# Side-chain changes in a minibinder against FliT

The target is the flagellar protein FliT from Ectothiorhodospiraceae.

Target sequence: MPLPRDEAMLEAAIELEHLARRRLELARSERWDELVASETRRGELARAIDPSSVHAPDLQQALVTRLRRITDMDDQLRPLLEGRLEELGRTLLDARKGAAGNRAYQRFRGD

Starting minibinder: DDFEKAQRELRKLLRILKSILILKMIDFKFEFRLDDDYDSDDDKNSRDSRKLEQKKVVKQIRKDFEKWFDKLEDRIDHFEDDRDDDDDRDDRDR

Structure prediction before any mutation:
Amino acid sequence: MPLPRDEAMLEAAIELEHLARRRLELARSERWDELVASETRRGELARAIDPSSVHAPDLQQALVTRLRRITDMDDQLRPLLEGRLEELGRTLLDARKGAAGNRAYQRFRGD
Amino acid sequence: DDFEKAQRELRKLLRILKSILILKMIDFKFEFRLDDDYDSDDDKNSRDSRKLEQKKVVKQIRKDFEKWFDKLEDRIDHFEDDRDDDDDRDDRDR
Repeated sequence: MPLPRDEAMLEAAIELEHLARRRLELARSERWDELVASETRRGELARAIDPSSVHAPDLQQALVTRLRRITDMDDQLRPLLEGRLEELGRTLLDARKGAAGNRAYQRFRGD
Repeated sequence: DDFEKAQRELRKLLRILKSILILKMIDFKFEFRLDDDYDSDDDKNSRDSRKLEQKKVVKQIRKDFEKWFDKLEDRIDHFEDDRDDDDDRDDRDR
């Protein structure tokens, strides 16, 4: 079968793009457990993309096009993740110190 | 129990951020390889400039991730210390 690795790599990139779009929507809907559950499949797909294995220029261009879309969506996901991490940090501080623990959290935001 | 659940979620979200940065590095490597292979008008100065720029971008992403991750580890450690700490004390130093 000609070039099954190249086709599998492109298929993985296409699925990564659909998954990145879904993951961004999950974060916007605050469905954090589902976002976390998606990470195993994302990791499998990302491991199929190996820059050192790609030699055909058309395949390289197709992969770059998909990766740009994926990283654009991941750039939008990143601040949502950071916001959730800040919420969790505040929750952990409140759980350990009760209502008076927000002074340490202010240091967390900035010196 | 709720505390432990929040810690597990925080750890999992940190791994997600790490994986996002790893994929971004893969994308940059593809983009820099595409420029090298596609640009048939290579001279040595242009190649050296592109390789230096690629190296700087990858290094900056790595440093940003490590700095951000180190800050989160520090906050977790200070949270554990605050568990046993006094109230606000004077800002006395040793």

Every structure and binding outcome described here is computed, not measured.

## Round 1: p.Ile20Tyr+p.Asp87Gln

The calculation disfavors p.Ile20Tyr+p.Asp87Gln relative to the template, the best design so far, which is at first the starting sequence. Ile20, in the binder's first helix, rests against target Asp74 and Leu77, while binder loop residue Asp87 has no stable partner. The variant cannot be placed on FliT with confidence, so its contacts are unknown. Tyrosine may be too bulky for the space isoleucine fills, although the paired change prevents firm attribution. Neither change is kept.

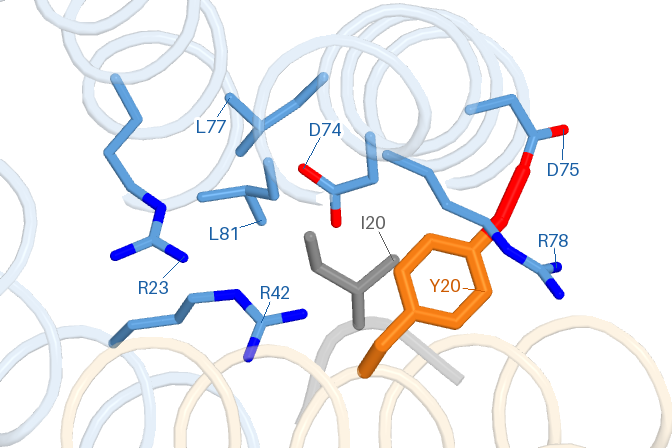
Binder change p.Ile20Tyr, with the old side chain in gray, the new one in orange, and target residues including Asp74 and Leu77 in blue. These views use one predicted model apiece and draw its polar contacts as dashes; the text follows the consensus of the predictions, so the two can differ.

## Round 2: p.Ile16Lys+p.Asp37Glu

With p.Ile16Lys+p.Asp37Glu, computed binding goes down, and the template stands. Binder Ile16 lies among target Leu35, Val36, Glu39 and Leu81; lysine retains Val36 and Glu39 but loses both leucines. The binder shifts, and its Leu13 and Leu14 leave target Leu85. Binder position 37 gives up only a faint contact with target Gln60. The likelier cause is therefore the charge placed in a largely nonpolar patch, even with a glutamate nearby.

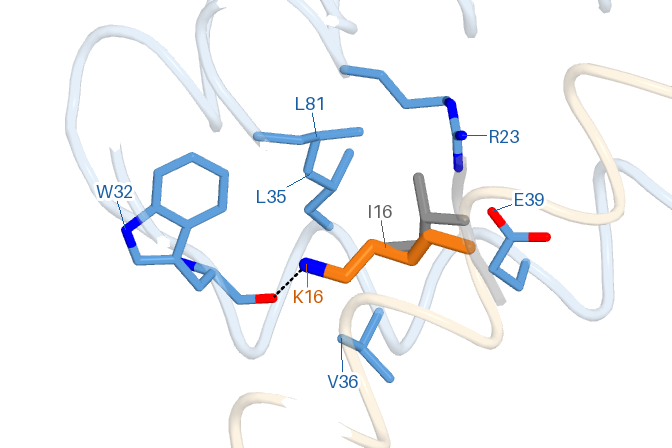
Binder change p.Ile16Lys among target Leu35, Val36, Glu39 and Leu81.

## Round 3: p.Asp27Phe+p.Trp68Tyr

The pair p.Asp27Phe+p.Trp68Tyr is predicted to improve binding, and both changes enter the template. On the binder's first helix, Phe27 keeps the aspartate's contacts with target Leu67 and Thr71 and adds Arg68. On its second helix, Tyr68 gives up the tryptophan's contact with target Leu85 but stays against Glu82 and now hydrogen-bonds to it. A ring plausibly suits the leucine and the arginine's aliphatic stem better than a carboxylate does, while tyrosine's hydroxyl suits the glutamate. Either change, or both, could supply the gain.

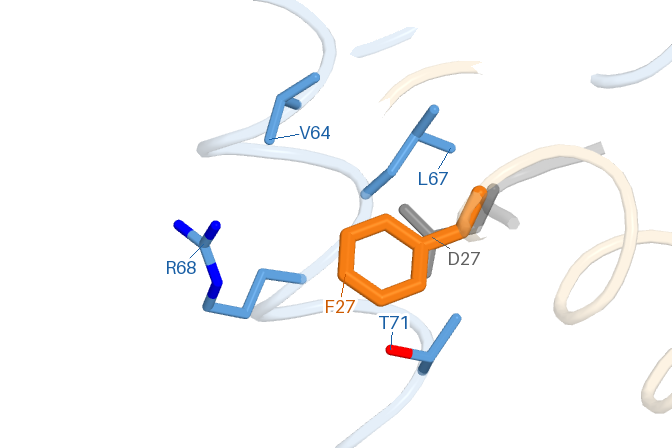
Binder change p.Asp27Phe beside target Val64, Leu67, Arg68 and Thr71.

## Round 4: p.Lys12Asn+p.Leu14Phe

Together, p.Lys12Asn+p.Leu14Phe are predicted to be tolerated, with no gain to carry forward. Binder Asn12 meets target Val36 as the lysine does, and binder Phe14 only grazes target Leu85, like the leucine it replaces. Both first-helix positions appear peripheral, so the larger ring probably finds little extra surface to cover.

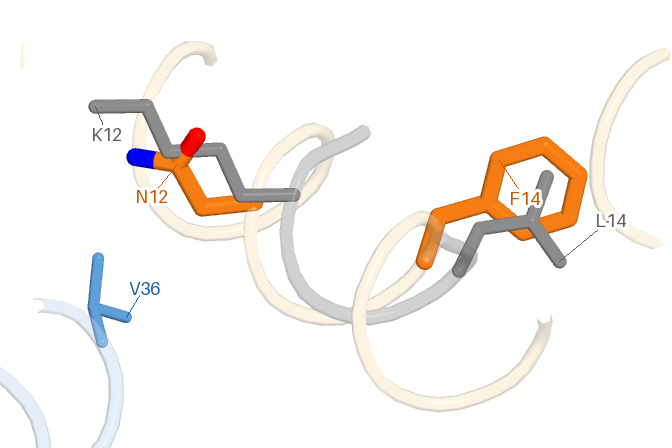
Binder changes p.Lys12Asn+p.Leu14Phe, shown with target Val36.

## Round 5: p.Leu13Met

Under p.Leu13Met, computed binding stays about level, and the template keeps leucine. Binder Met13 preserves the contacts with target Arg84 and Leu85 and also reaches Trp32. The longer, more flexible chain seems an equivalent nonpolar filler here, a reminder that an added contact need not bring a predicted benefit.

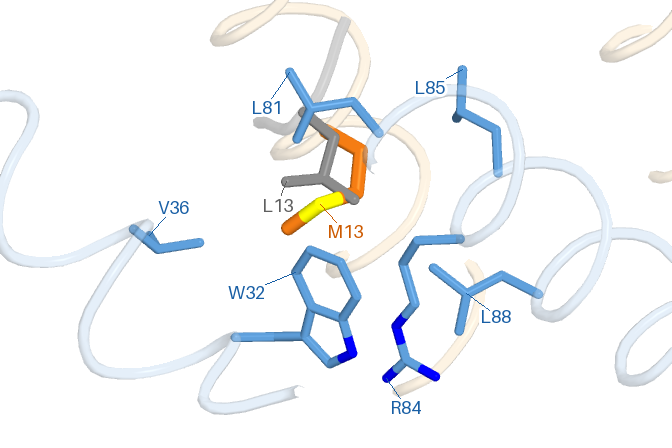
Binder change p.Leu13Met near target Trp32, Arg84 and Leu85.

## Round 6: p.Leu34Glu

The change p.Leu34Glu is predicted to be harmless but is not adopted. In the template, binder Leu34, late in the first helix, only brushes target Gln60, Gln61 and Val64. Glutamate retains a glancing contact with Gln60. The site is probably exposed enough for a charge to remain in water at little cost.

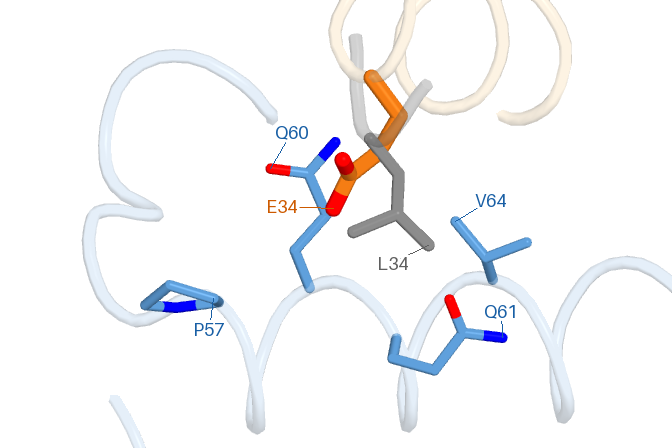
Binder change p.Leu34Glu with target Gln60, Gln61 and Val64.

## Round 7: p.Leu10Thr+p.Tyr38His

The calculation is indifferent to p.Leu10Thr+p.Tyr38His, so the template stays. Binder Leu10 spans target Leu85 and Leu88, whereas the shorter threonine reaches only Leu85. Binder position 38 has no lasting contact as either residue. Less nonpolar packing might be expected to cost something, and the contacts do not explain why it passes unpenalized.

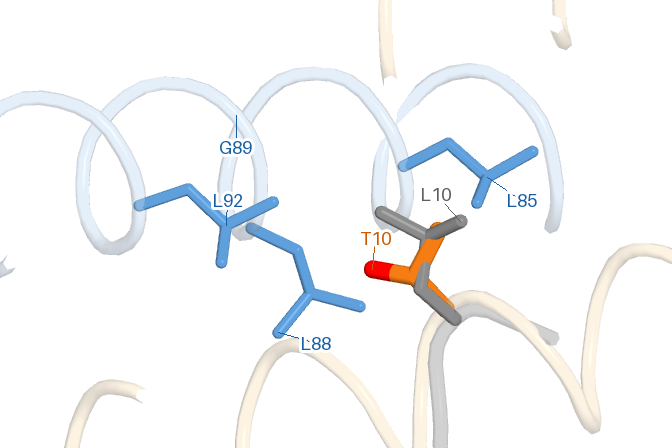
Binder change p.Leu10Thr facing target Leu85, Leu88 and Leu92.

## Round 8: p.Glu9Arg+p.Arg83His

Introducing p.Glu9Arg+p.Arg83His leaves computed binding much the same, and neither change is retained. Binder Glu9 forms a salt bridge with target Arg84 but also sits near the like charge of target Asp33. Arginine removes both interactions while staying against target Leu88, so the lost attraction and the relieved repulsion may cancel. In the binder's tail, His83 only skims target Arg96, which Arg83 contacts more fully.

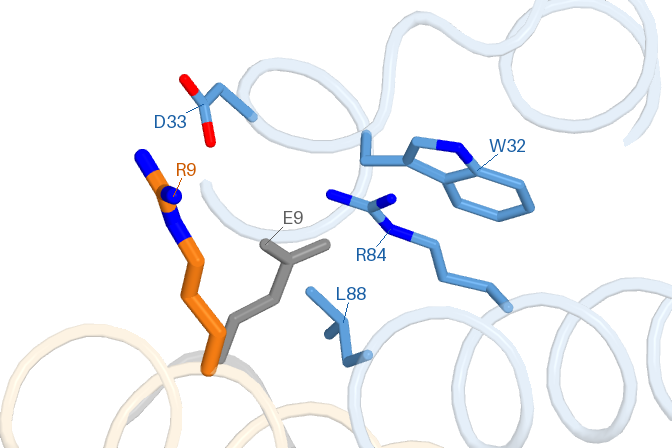
Binder change p.Glu9Arg near target Asp33, Arg84 and Leu88.

## Round 9: p.Phe3Lys

On its own, p.Phe3Lys is predicted to be neutral, and the template is unchanged. At the start of the binder's first helix, phenylalanine and lysine both lie against target Leu92. Lysine's methylene groups can presumably stand in for the ring while its charged tip stays solvated.

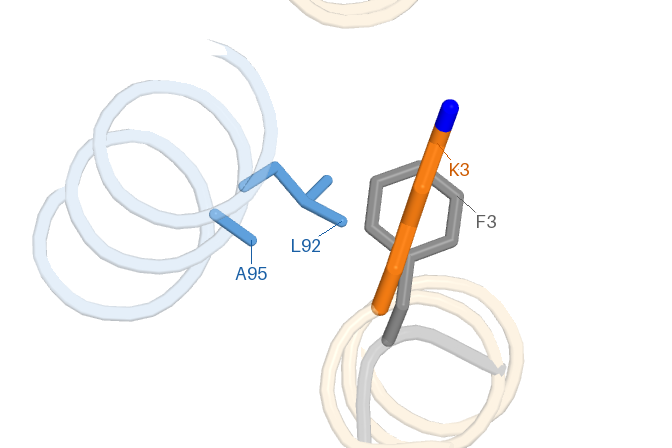
Binder change p.Phe3Lys beside target Leu92 and Ala95.

## Round 10: p.Phe3Lys+p.Asp82Gln

The combination p.Phe3Lys+p.Asp82Gln is predicted to be tolerated, without displacing the template. Binder Lys3 again meets target Leu92. In the binder's tail, Asp82 has a backbone hydrogen bond with target Arg96, which becomes a simple packing contact with glutamine. Since the lysine alone is neutral, this hydrogen bond appears dispensable.

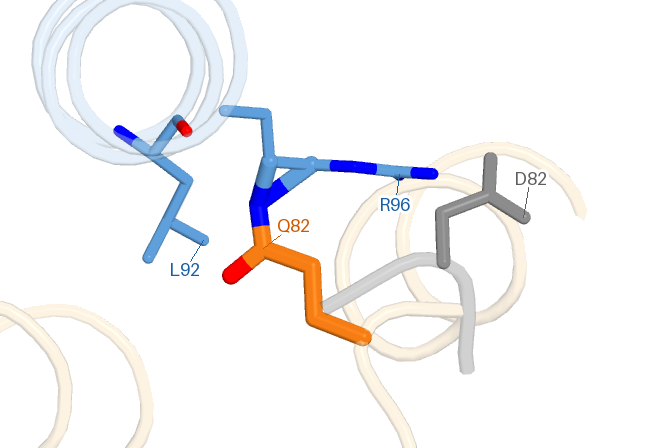
Binder change p.Asp82Gln near target Leu92 and Arg96, with the old binder laid onto the new pose.

## Round 11: p.Glu9Gln+p.Asp81Lys

Computed binding hardly moves with p.Glu9Gln+p.Asp81Lys, and the pair is set aside. An amide can both donate and accept hydrogen bonds, and binder Gln9 bonds to target Asp33 and Arg84 while still touching Leu88. This trades a salt bridge and a repulsion for neutral bonds, apparently an even exchange. Binder Lys81 loses the aspartate's marginal contact with target Arg96.

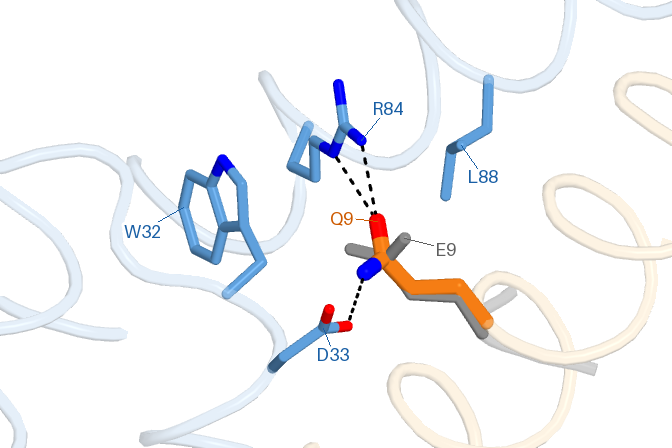
Binder change p.Glu9Gln with target Asp33, Arg84 and Leu88.

## Round 12: p.Leu23Glu+p.Phe30Ala

The pair p.Leu23Glu+p.Phe30Ala is predicted to impair binding and is dropped. Binder Phe30 fills a nonpolar site formed by target Pro51, Val54, Leu63, Val64 and Leu67; alanine reaches only Pro51. Binder Leu23 touches target Leu16 and Leu67, which glutamate exchanges for a salt bridge with Arg42.

The pose shifts, breaking the hydrogen bonds from binder Ser19 to target Arg42 and from binder Arg33 to the backbone of target Pro51. Lost hydrophobic packing probably outweighs the new ion pair, though the shares of the two changes cannot be separated.

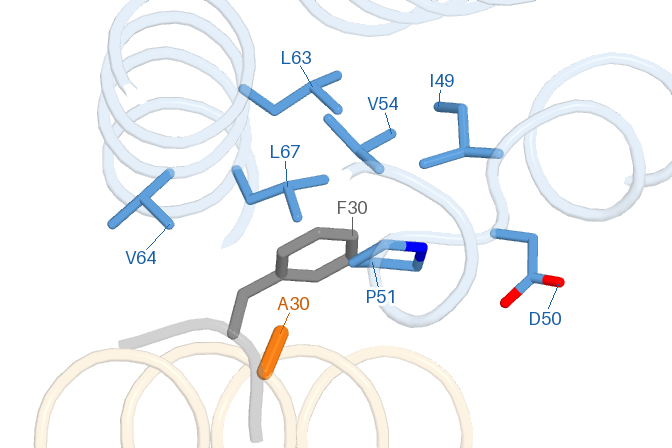
Binder change p.Phe30Ala among target Pro51, Val54, Leu63, Val64 and Leu67.

## Round 13: p.Arg33Glu+p.Arg83Asn

The calculation neither favors nor disfavors p.Arg33Glu+p.Arg83Asn, leaving the template in place. Binder Arg33 donates hydrogen bonds to the target backbone at Pro51 and Val54. Glutamate cannot do so and merely grazes target Ser52. Binder Asn83 likewise keeps only a trace of the contact with target Arg96. The hydrogen bonds may be worth little because water can replace them.

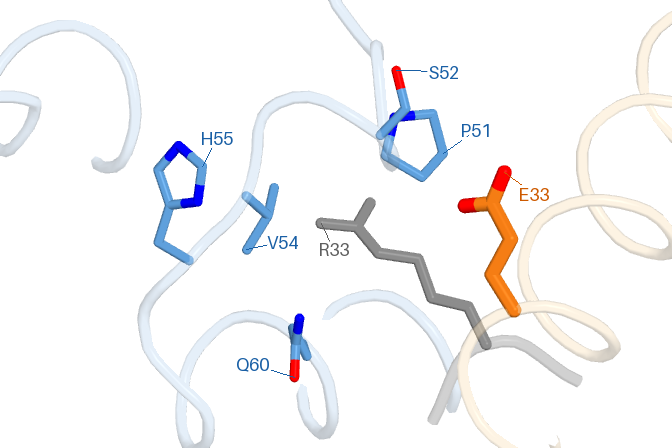
Binder change p.Arg33Glu beside target Pro51, Ser52 and Val54.

## Round 14: p.Phe3Tyr+p.Asp82Lys

With p.Phe3Tyr+p.Asp82Lys, computed binding goes up, and this variant becomes the template. Where binder Phe3 touches only target Leu92, tyrosine extends to Ala95 and Arg96 as well. Binder Lys82 loses the backbone hydrogen bond with target Arg96 and finds no regular partner. The wider reach of the ring is the more visible explanation, but tyrosine is not tested alone, and a lysine in the acidic tail could also contribute.

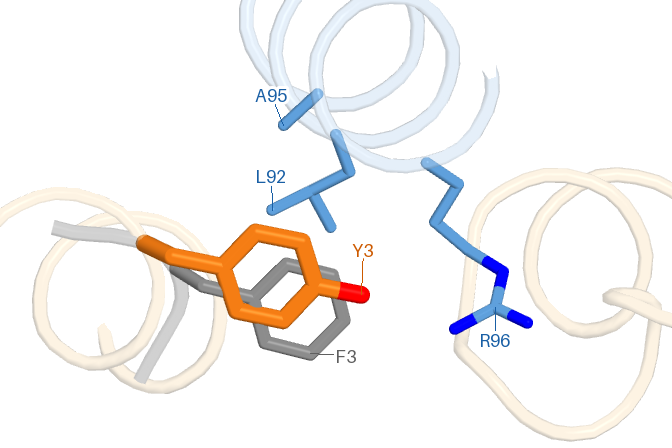
Binder change p.Phe3Tyr against target Leu92, Ala95 and Arg96.

## Round 15: p.Asp81Lys+p.Asp93Asn

The changes p.Asp81Lys+p.Asp93Asn are predicted to be harmless, and are not carried forward. In this template, binder Asp81 forms a salt bridge with target Arg96. Lysine loses the bridge but remains in contact, and binder His78 gains a backbone hydrogen bond with the same arginine. Binder position 93 has no steady partner either way. Specific charge pairing in the tail seems to matter little.

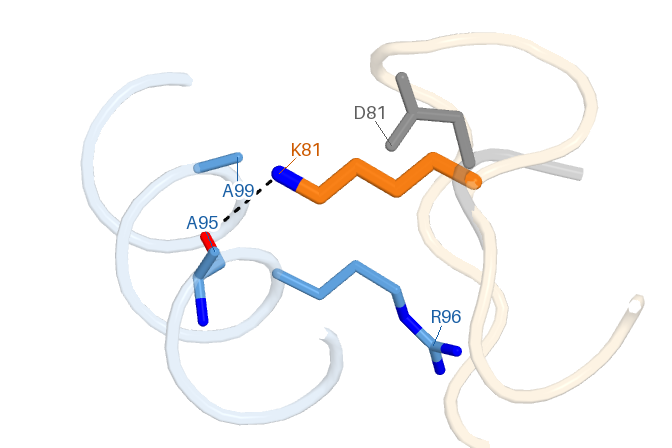
Binder change p.Asp81Lys near target Ala95, Arg96 and Ala99.

## Round 16: p.Phe79Trp

The single change p.Phe79Trp is predicted to be advantageous and joins the template. On the binder's second helix, Phe79 contacts only target Gly89, whereas tryptophan covers Leu85, Glu86, Gly89, Leu92 and Leu93. Lacking a side chain, glycine leaves a hollow on a helix surface, and the broad indole probably settles over it and reaches the surrounding leucines. Here the gain can be assigned to one change.

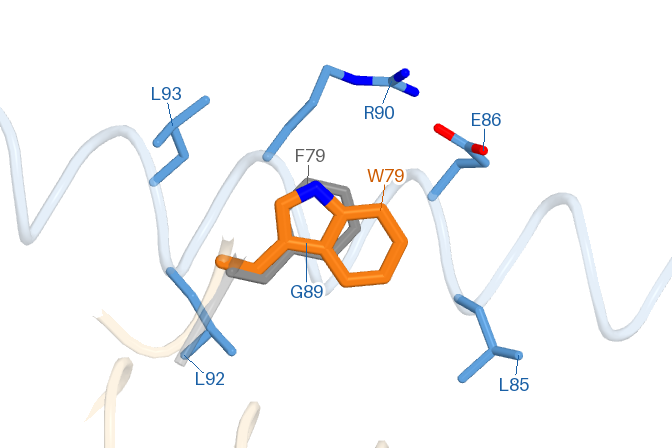
Binder change p.Phe79Trp with target Leu85, Glu86, Gly89, Leu92 and Leu93.

## The resulting design and what FliT asks of a binder

The best design carries p.Phe3Tyr+p.Asp27Phe+p.Trp68Tyr+p.Phe79Trp+p.Asp82Lys. Its computed binding is far better than that of the starting design, and its interface is predicted with confidence.

Final sequence: DDYEKAQRELRKLLRILKSILILKMIFFKFEFRLDDDYDSDDDKNSRDSRKLEQKKVVKQIRKDFEKYFDKLEDRIDHWEDKRDDDDDRDDRDR

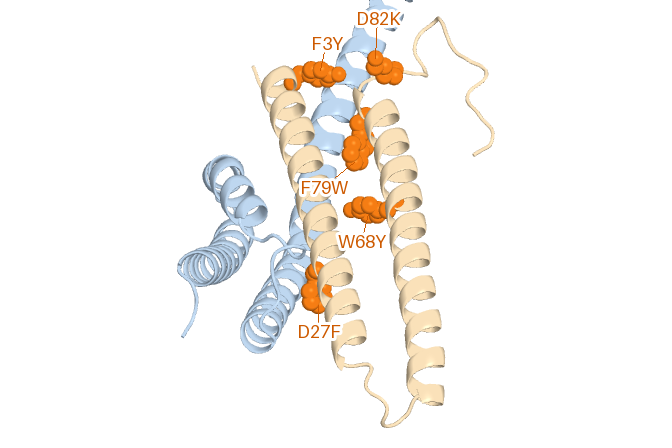
The whole final complex, with the target in pale blue, the binder in pale orange and the side chains that differ from the start as orange spheres.

The predictions favor a long first helix with a nonpolar face: compact aliphatic residues at binder positions 16, 20 and 23, and aromatic rings at 27 and 30 around target Leu67. Polar contacts accompany this face, from binder Ser19 to target Glu39 and Arg42, binder Lys24 to target Asp75, and binder Glu31 to target Arg68, though no round tests them.

They also favor aromatic coverage of the target helix running from Glu82 to Arg96. Binder Trp79 over target Gly89 has the clearest support; binder Tyr3 and Tyr68, like Phe27, each arrive as half of a favored pair. Binder positions 9, 10, 12, 13, 14, 33 and 34 accept the substitutions tried, and charge changes in the tail show no benefit that can be isolated.

The calculation argues against lysine at binder position 16, tyrosine at 20, and glutamate at 23 combined with alanine at 30. Each warning comes from a paired change, but together they suggest keeping the center of the interface nonpolar and closely fitted.